Nanobody mutations against a bacterial DUF4286 family protein

The target is a bacterial DUF4286 family protein: MSTVYEVDLDLDAAIAEDYLAWLREHVAEILALPGFVDAQIQAVRDPAPASDRVRLCVSYRLDGPASLEAYLRDHAPRLRAQGMERFGGRFSASRRVMDILPR

The starting binder is this nanobody, numbered sequentially like the target: QVQLQESGGGLVQAGGSLRLSCAASGSNLSIRSMGWYRQAPGKQRELVAVISDEDTYYADSVKGRFTISRDNAKNTVYLQMDSLRPEDTAVYYCNAVVSGPLFRRYWGQGTQVTVSS

Computed backbone of the complex, before any changes:
Amino acid sequence: MSTVYEVDLDLDAAIAEDYLAWLREHVAEILALPGFVDAQIQAVRDPAPASDRVRLCVSYRLDGPASLEAYLRDHAPRLRAQGMERFGGRFSASRRVMDILPR
Amino acid sequence: QVQLQESGGGLVQAGGSLRLSCAASGSNLSIRSMGWYRQAPGKQRELVAVISDEDTYYADSVKGRFTISRDNAKNTVYLQMDSLRPEDTAVYYCNAVVSGPLFRRYWGQGTQVTVSS
């Protein structure tokens, strides 16, 4: 209900089309795990990336921080390995965790 | 929107087998993954298996006994459950993740599986 897990992706533009096709499947696999509610893939418009880069943000909404902790413990290593195996060296990721404030 | 209809549940003796099915229907179906959860009385709902174009995943408690598969032409996922044990007794829920501007997950109503000693 109240936790957002955000993954900011900086991609070599040369791999971006292939990465995005894979990312849609990857996001759907993650969203099927316990505690995930929905997800969205966003392209960063501003600040504009350099012409040889593409920036994406994946926002996952979870029912609470305990579910995210379980995901990070039980699933994240294998799921992060998928991206590294396919695209290692041509992307980087950073992450942050936020709470959804009441009205 | 997406509707999920489970079938195939029932009563079976320990050591037996069941095959669950879940058919997805609705408009604009872009199903990226499907899967199964279960909930035994007094327990939390737990993930059993997930299938996507990328991979399959099984909970440790069912590896080697359960097999998830799907028929993309029919938007249907199956769970073949072999070597059933009394601790597999639960309501089994189908789950689907649909892509769009927002990735969403949908649930079925559940089907009861009862494994007797």

Nothing here is measured in a lab: both the structures and the effect of each mutation are computed predictions.

The first variant makes Arg32Gln, Asp53Gly and Arg104Gly in the binder, and the calculation strongly disfavors it. In the starting design, our incumbent, Arg32 in CDR1 forms a salt bridge with target Glu25, Asp53 in CDR2 lies against that same glutamate, and Arg104 in CDR3 grazes target Leu31. Losing the bridge may matter, but the variant cannot be placed reliably.

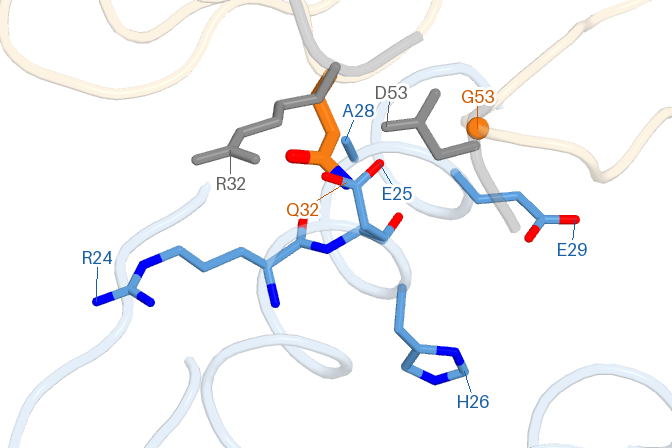
Arg32Gln and Asp53Gly overlaid on the earlier pose near target Arg24 and Glu25, with old side chains gray, new ones orange and target residues blue. Here and below, any dashes link polar atoms that lie close in one sampled model; the discussion ignores those that don't recur across predictions.

Combining Asp55Glu, Arg104Tyr and Arg105Ser is predicted to impair binding severely. Binder position 55, originally near target Glu29, stays acidic, while CDR3 gives up Arg105, which hydrogen bonds to the backbone of target Leu31, Ala32, Leu33 and Phe36. Serine seems too short for that job, though no dependable structure emerges.

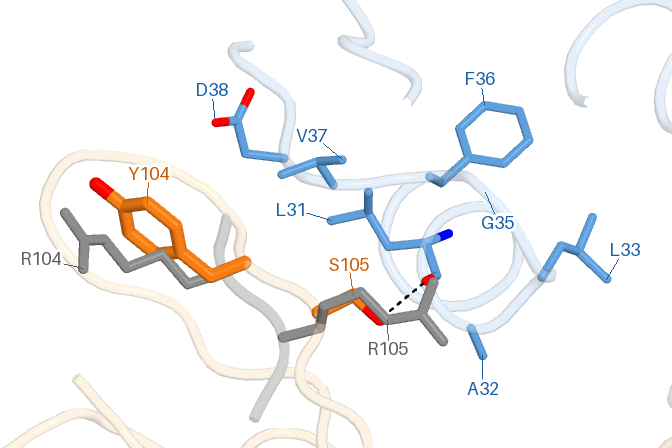
Arg105Ser and Arg104Tyr beside target Leu31, Ala32, Leu33 and Phe36.

Arg32Tyr with Ser52Asp and Tyr57Asp is heavily disfavored. Besides removing the bridging arginine, it adds an acid near target Glu25 and Glu29 and takes away the CDR2 ring resting on target His75 and Arg78. Any of these could hurt, and the new binding geometry is uncertain.

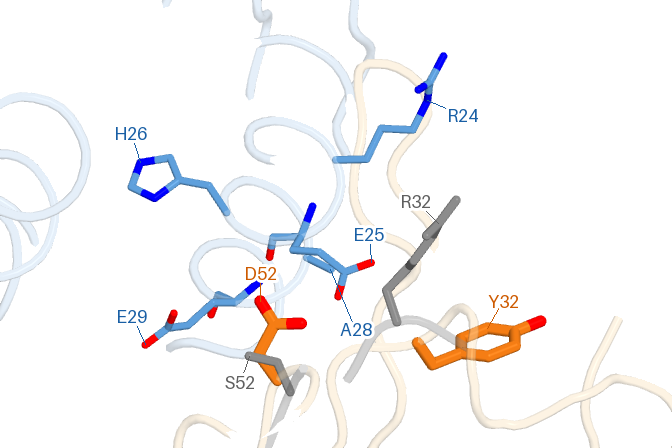
Arg32Tyr and Ser52Asp overlaid on the earlier pose near target Arg24, Glu25 and Glu29.

For Ser33His, Glu54Thr and Phe103Tyr, the prediction is much weaker binding. The incumbent's Phe103 nestles among target Arg24, Val27, Ala28, Ala39 and Ile41, a largely nonpolar site that may resist a hydroxyl. However, binder Ser33 also bonds to the backbone of target Ala28, and binder Glu54 to target Trp22 and Arg86. With three changes and no trustworthy pose, the cause stays open.

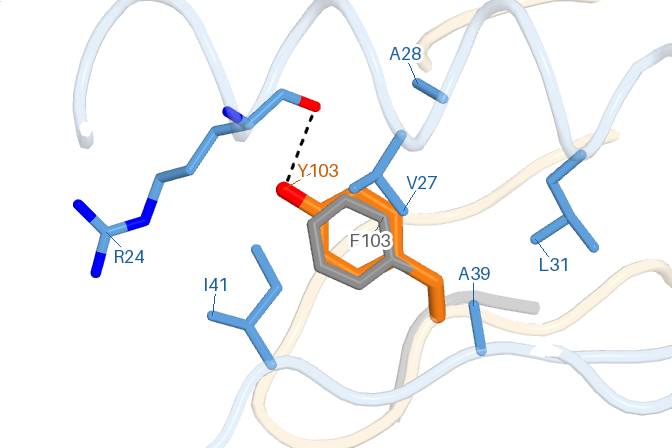
Phe103Tyr among target Arg24, Val27, Ala28, Ala39 and Ile41.

Arg104His alone is disfavored by the calculation. Both side chains merely brush target Leu31 from CDR3, so the contacts do not explain the loss.

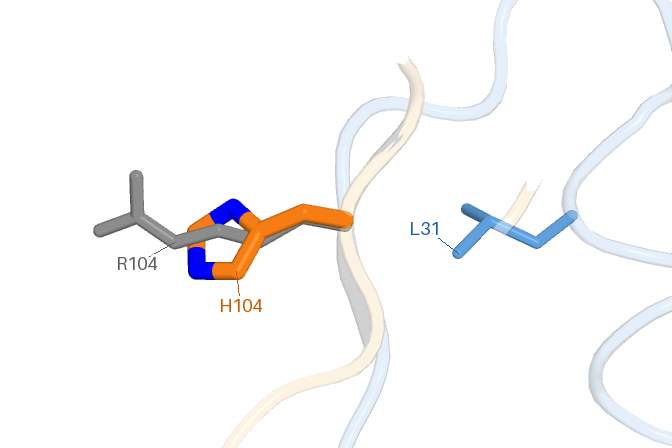
Arg104His beside target Leu31.

Arg105Thr is predicted to impair binding. Threonine touches target Leu31 and bonds to the backbone of target Val37, and binder Phe103 also gains contact with that leucine. Apparently this does not replace the backbone hydrogen bonds made by a long arginine with several donors.

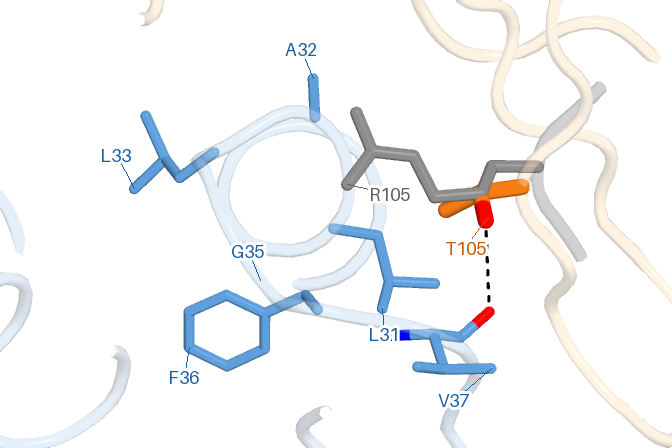
Arg105Thr with target Leu31, Ala32, Leu33, Phe36 and Val37.

Asp53Ser is favored by the calculation and becomes the incumbent. The aspartate holds a negative charge against target Glu25, whereas serine keeps the contact and adds a hydrogen bond. The gain plausibly comes from trading repulsion for a small, neutral donor.

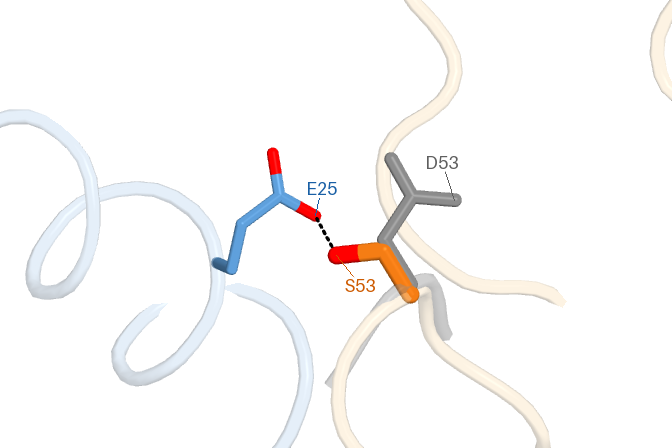
Asp53Ser beside target Glu25.

On that background, Arg32Tyr sharply impairs predicted binding, leaving no reliable pose. Binder Arg32 sits near the like charge of target Arg24, but its salt bridge to target Glu25 seems to outweigh that. Neutral tyrosine cannot supply such a bridge.

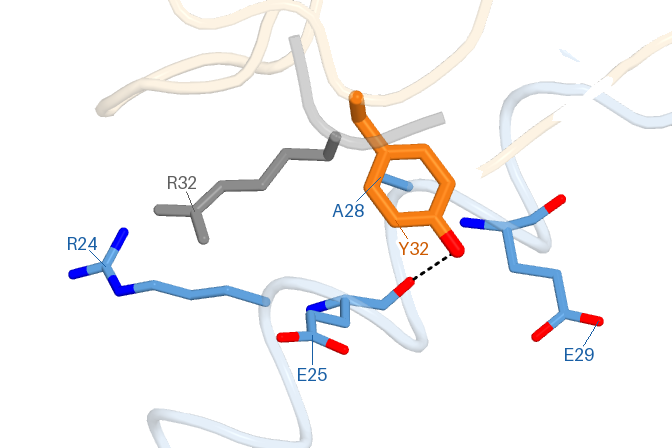
Arg32Tyr near target Arg24, Glu25, Ala28 and Glu29.

Ser99Glu is predicted to improve binding and joins Asp53Ser in the incumbent. This CDR3 serine has no stable partner on the target, while glutamate reaches target Arg24, lies against it and forms a salt bridge. Added reach and complementary charge probably both help.

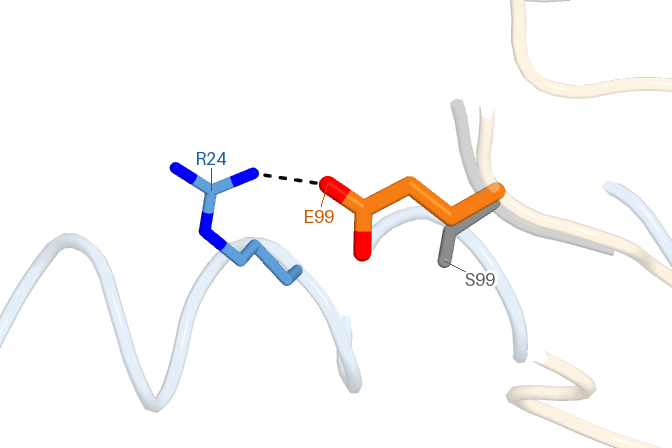
Ser99Glu beside target Arg24.

Arg105Lys leaves the prediction essentially unchanged and is not kept. Lysine retains the backbone hydrogen bonds to target Leu31, Leu33 and Phe36, dropping only the one to Ala32. Set beside threonine, this suggests that the site needs a long, positively charged donor.

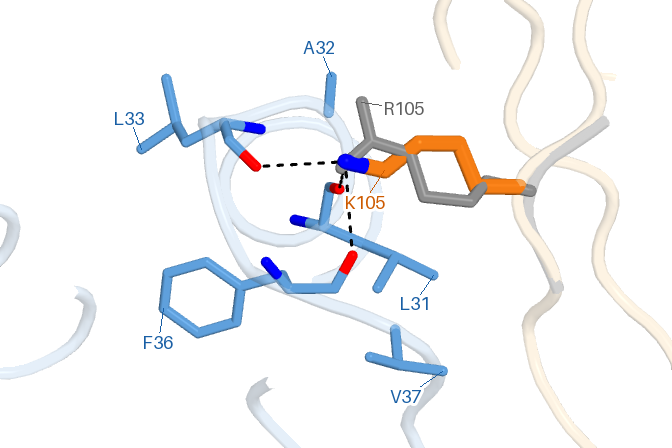
Arg105Lys with target Leu31, Ala32, Leu33 and Phe36.

Asp55Pro is about neutral in the calculation, so the incumbent stays. The CDR2 aspartate hydrogen bonds to target Gln82 but lies near the like charge of target Glu29. Proline makes no lasting contact, so a benefit and a penalty may disappear together.

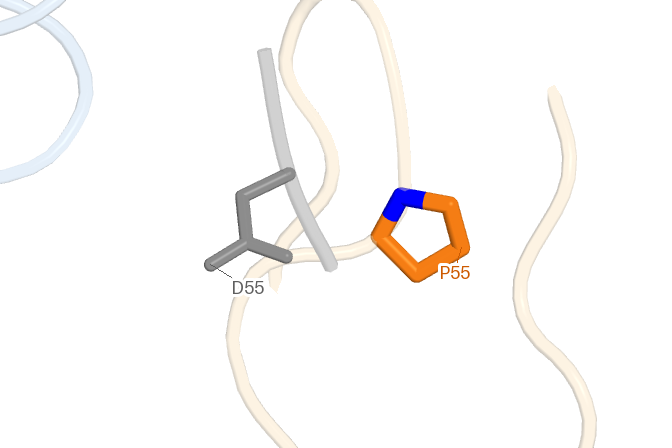
Asp55Pro, with the old binder overlaid on the new pose.

Together, Arg32Tyr, Pro101Glu and Leu102Arg are disfavored. Binder Tyr32 lies against target Arg24, Glu25 and Ala28 without the former salt bridge. In CDR3, Glu101 preserves a backbone hydrogen bond to target Gln40, and Arg102 adds a bond to that glutamine and a salt bridge to target Asp38. The loss in CDR1 may outweigh these additions.

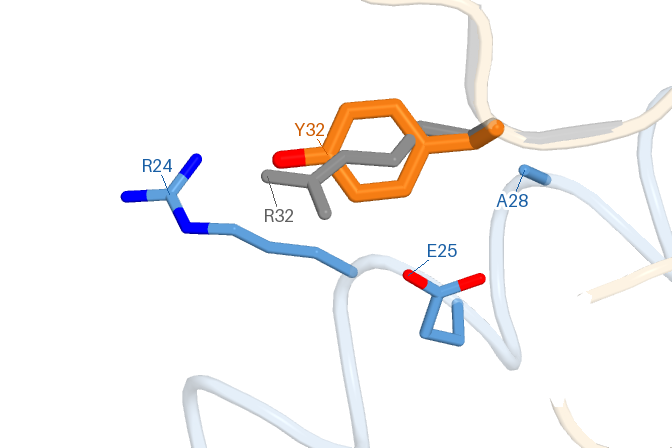
Arg32Tyr against target Arg24, Glu25 and Ala28.

Ser30Arg, Pro101Gly and Arg105Lys make little difference to predicted binding and are not carried forward. Binder position 30 has no persistent target contact either way, glycine keeps the backbone bond to target Gln40, and lysine again preserves most of arginine's bonds. Binder Leu102 loses contact with target Asp38 at no evident net cost.

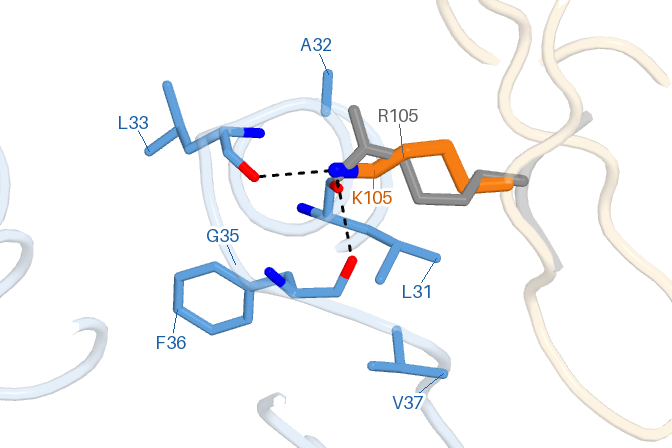
Arg105Lys near target Leu31, Leu33 and Phe36.

Arg32Tyr alone, now on the incumbent carrying Glu99, is strongly disfavored. The ring makes contact, but the bridge to target Glu25 is gone. Binder Asp55 also loses its bond to target Gln82, and binder Glu99 its packing against target Arg24. The milder loss when Pro101Glu and Leu102Arg accompany this mutation suggests that the pair partly compensates.

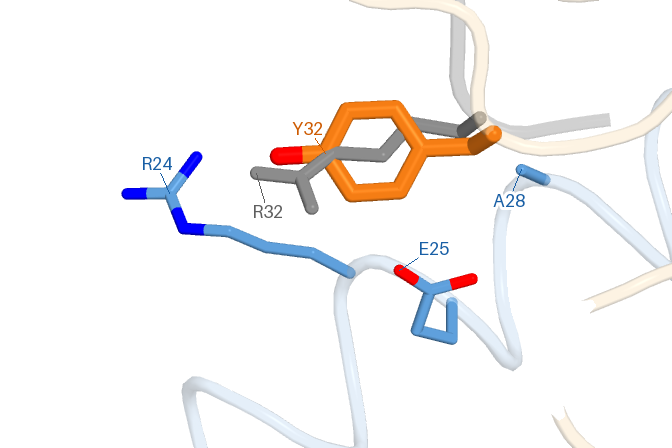
Arg32Tyr beside target Arg24, Glu25 and Ala28.

With Ser33Asn, Ser52Tyr and Ser53Asn, predicted binding falls steeply. Binder Asn33 still bonds to the backbone of target Ala28 and Tyr52 leans on target Glu29 and Ala32, but binder Asn53 loses the bond to target Glu25. Binder Arg32 also parts from target Arg24, and framework Tyr37 loses its bond to target Ala32. The added bulk may shift the fit.

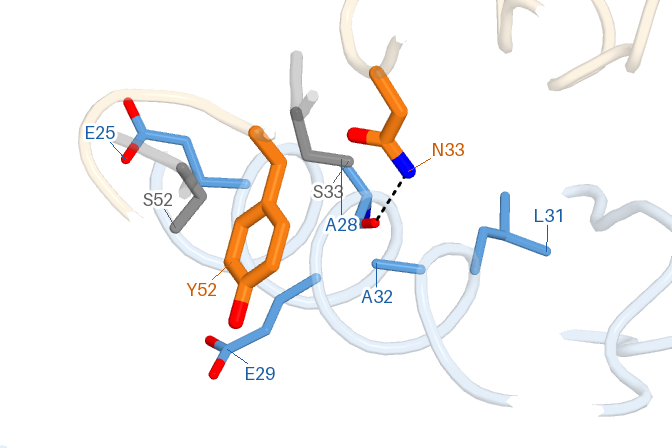
Ser33Asn and Ser52Tyr near target Glu25, Ala28, Glu29 and Ala32.

Glu99Leu is heavily disfavored by the calculation, and no convincing complex forms. Leucine cannot pair with the charge of target Arg24. Since the original serine allows a complex without that bridge, a greasy side chain here may carry a further penalty.

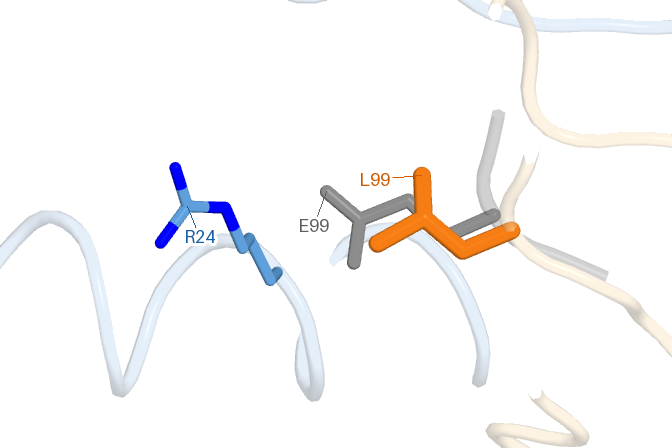
Glu99Leu beside target Arg24.

Ser53Arg, Glu99Asp and Arg105Gly are predicted to impair binding greatly. Binder Arg53 and Asp99 form salt bridges with target Glu25 and Arg24, respectively. Yet binder Gly105 loses arginine's hydrogen bond network, and Pro101 loses its bond to target Gln40. Given the threonine result, position 105 is the likeliest cause, though it is not isolated here.

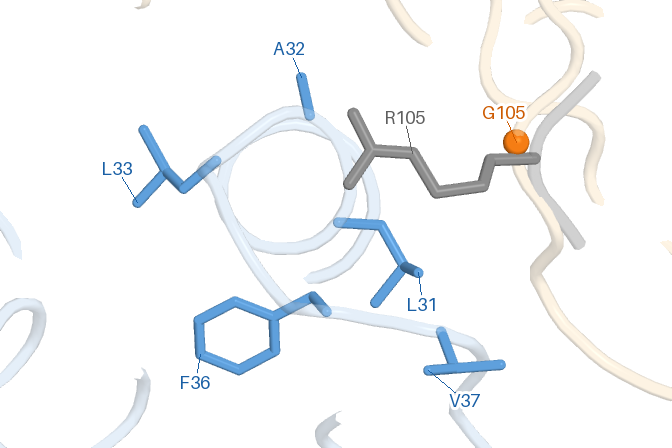
Arg105Gly with target Leu31, Ala32, Leu33, Phe36 and Val37.

Ser33Thr, Pro101Glu and Leu102Arg are predicted to improve binding, and all three enter the incumbent. Binder Thr33 rests on target Ala28 and Glu29 without serine's hydrogen bond, while Glu101 in CDR3 only skims target Gln40. Where leucine offers only packing, binder Arg102 forms a salt bridge with target Asp38 and hydrogen bonds to target Gln40. That is an appealing explanation, but the credit belongs to the set.

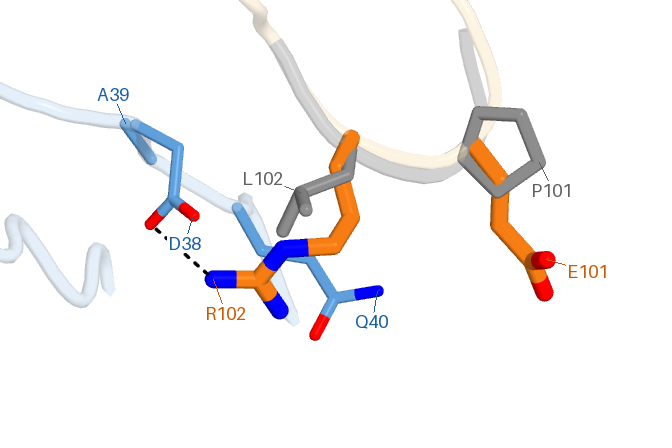
Leu102Arg and Pro101Glu beside target Asp38, Ala39 and Gln40.

Ser52Arg is strongly disfavored. In this incumbent, Ser52 touches and hydrogen bonds to target Glu29. Arginine makes a salt bridge there instead, but binder Thr33 loses contact with that glutamate. Complementary charge apparently cannot make up for extra bulk at this CDR2 position.

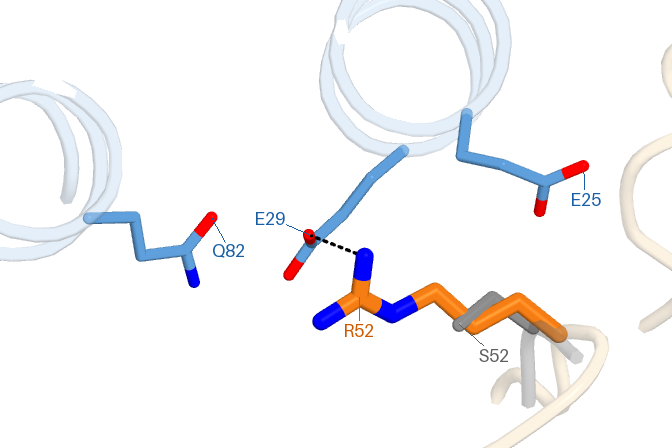
Ser52Arg near target Glu25, Glu29 and Gln82.

The best design overall, strongly favored over the start and with a confidently predicted interface, carries Ser33Thr, Asp53Ser, Ser99Glu, Pro101Glu and Leu102Arg: QVQLQESGGGLVQAGGSLRLSCAASGSNLSIRTMGWYRQAPGKQRELVAVISSEDTYYADSVKGRFTISRDNAKNTVYLQMDSLRPEDTAVYYCNAVVEGERFRRYWGQGTQVTVSS

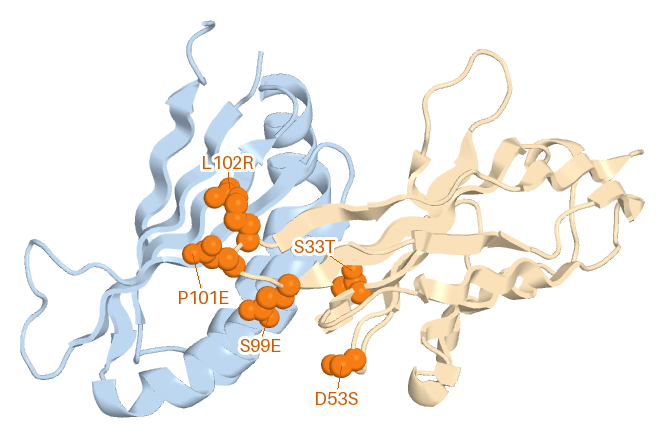
The final complex, with the target pale blue, the binder pale orange and side chains that differ from the start as orange spheres.

Against this target, the predictions favor a nonpolar core with well-matched polar contacts around it. Binder Val50, Val97 and Phe103 cover the target helix around Ala28 and Ala32, framework Tyr37 and Leu47 meet target Pro34, and binder Tyr57 rests on target His75 and Arg78. These roles come from the modelled contacts, as none is tested alone. Binder position 105 does best with arginine or lysine to bond with the target backbone where that helix ends.

Around the core, the calculation prefers binder Arg32 and a small, neutral Ser53 facing target Glu25, binder Glu99 facing target Arg24, and a compact Ser52 beside target Glu29. Binder Arg102, facing target Asp38, is favored in company with Thr33 and Glu101. The predictions argue against giving the binder tyrosine at 32, bulk at 52, an acid at 53, leucine at 99, histidine at 104 or a short side chain at 105. A new salt bridge appears to help only when the neighboring fit survives.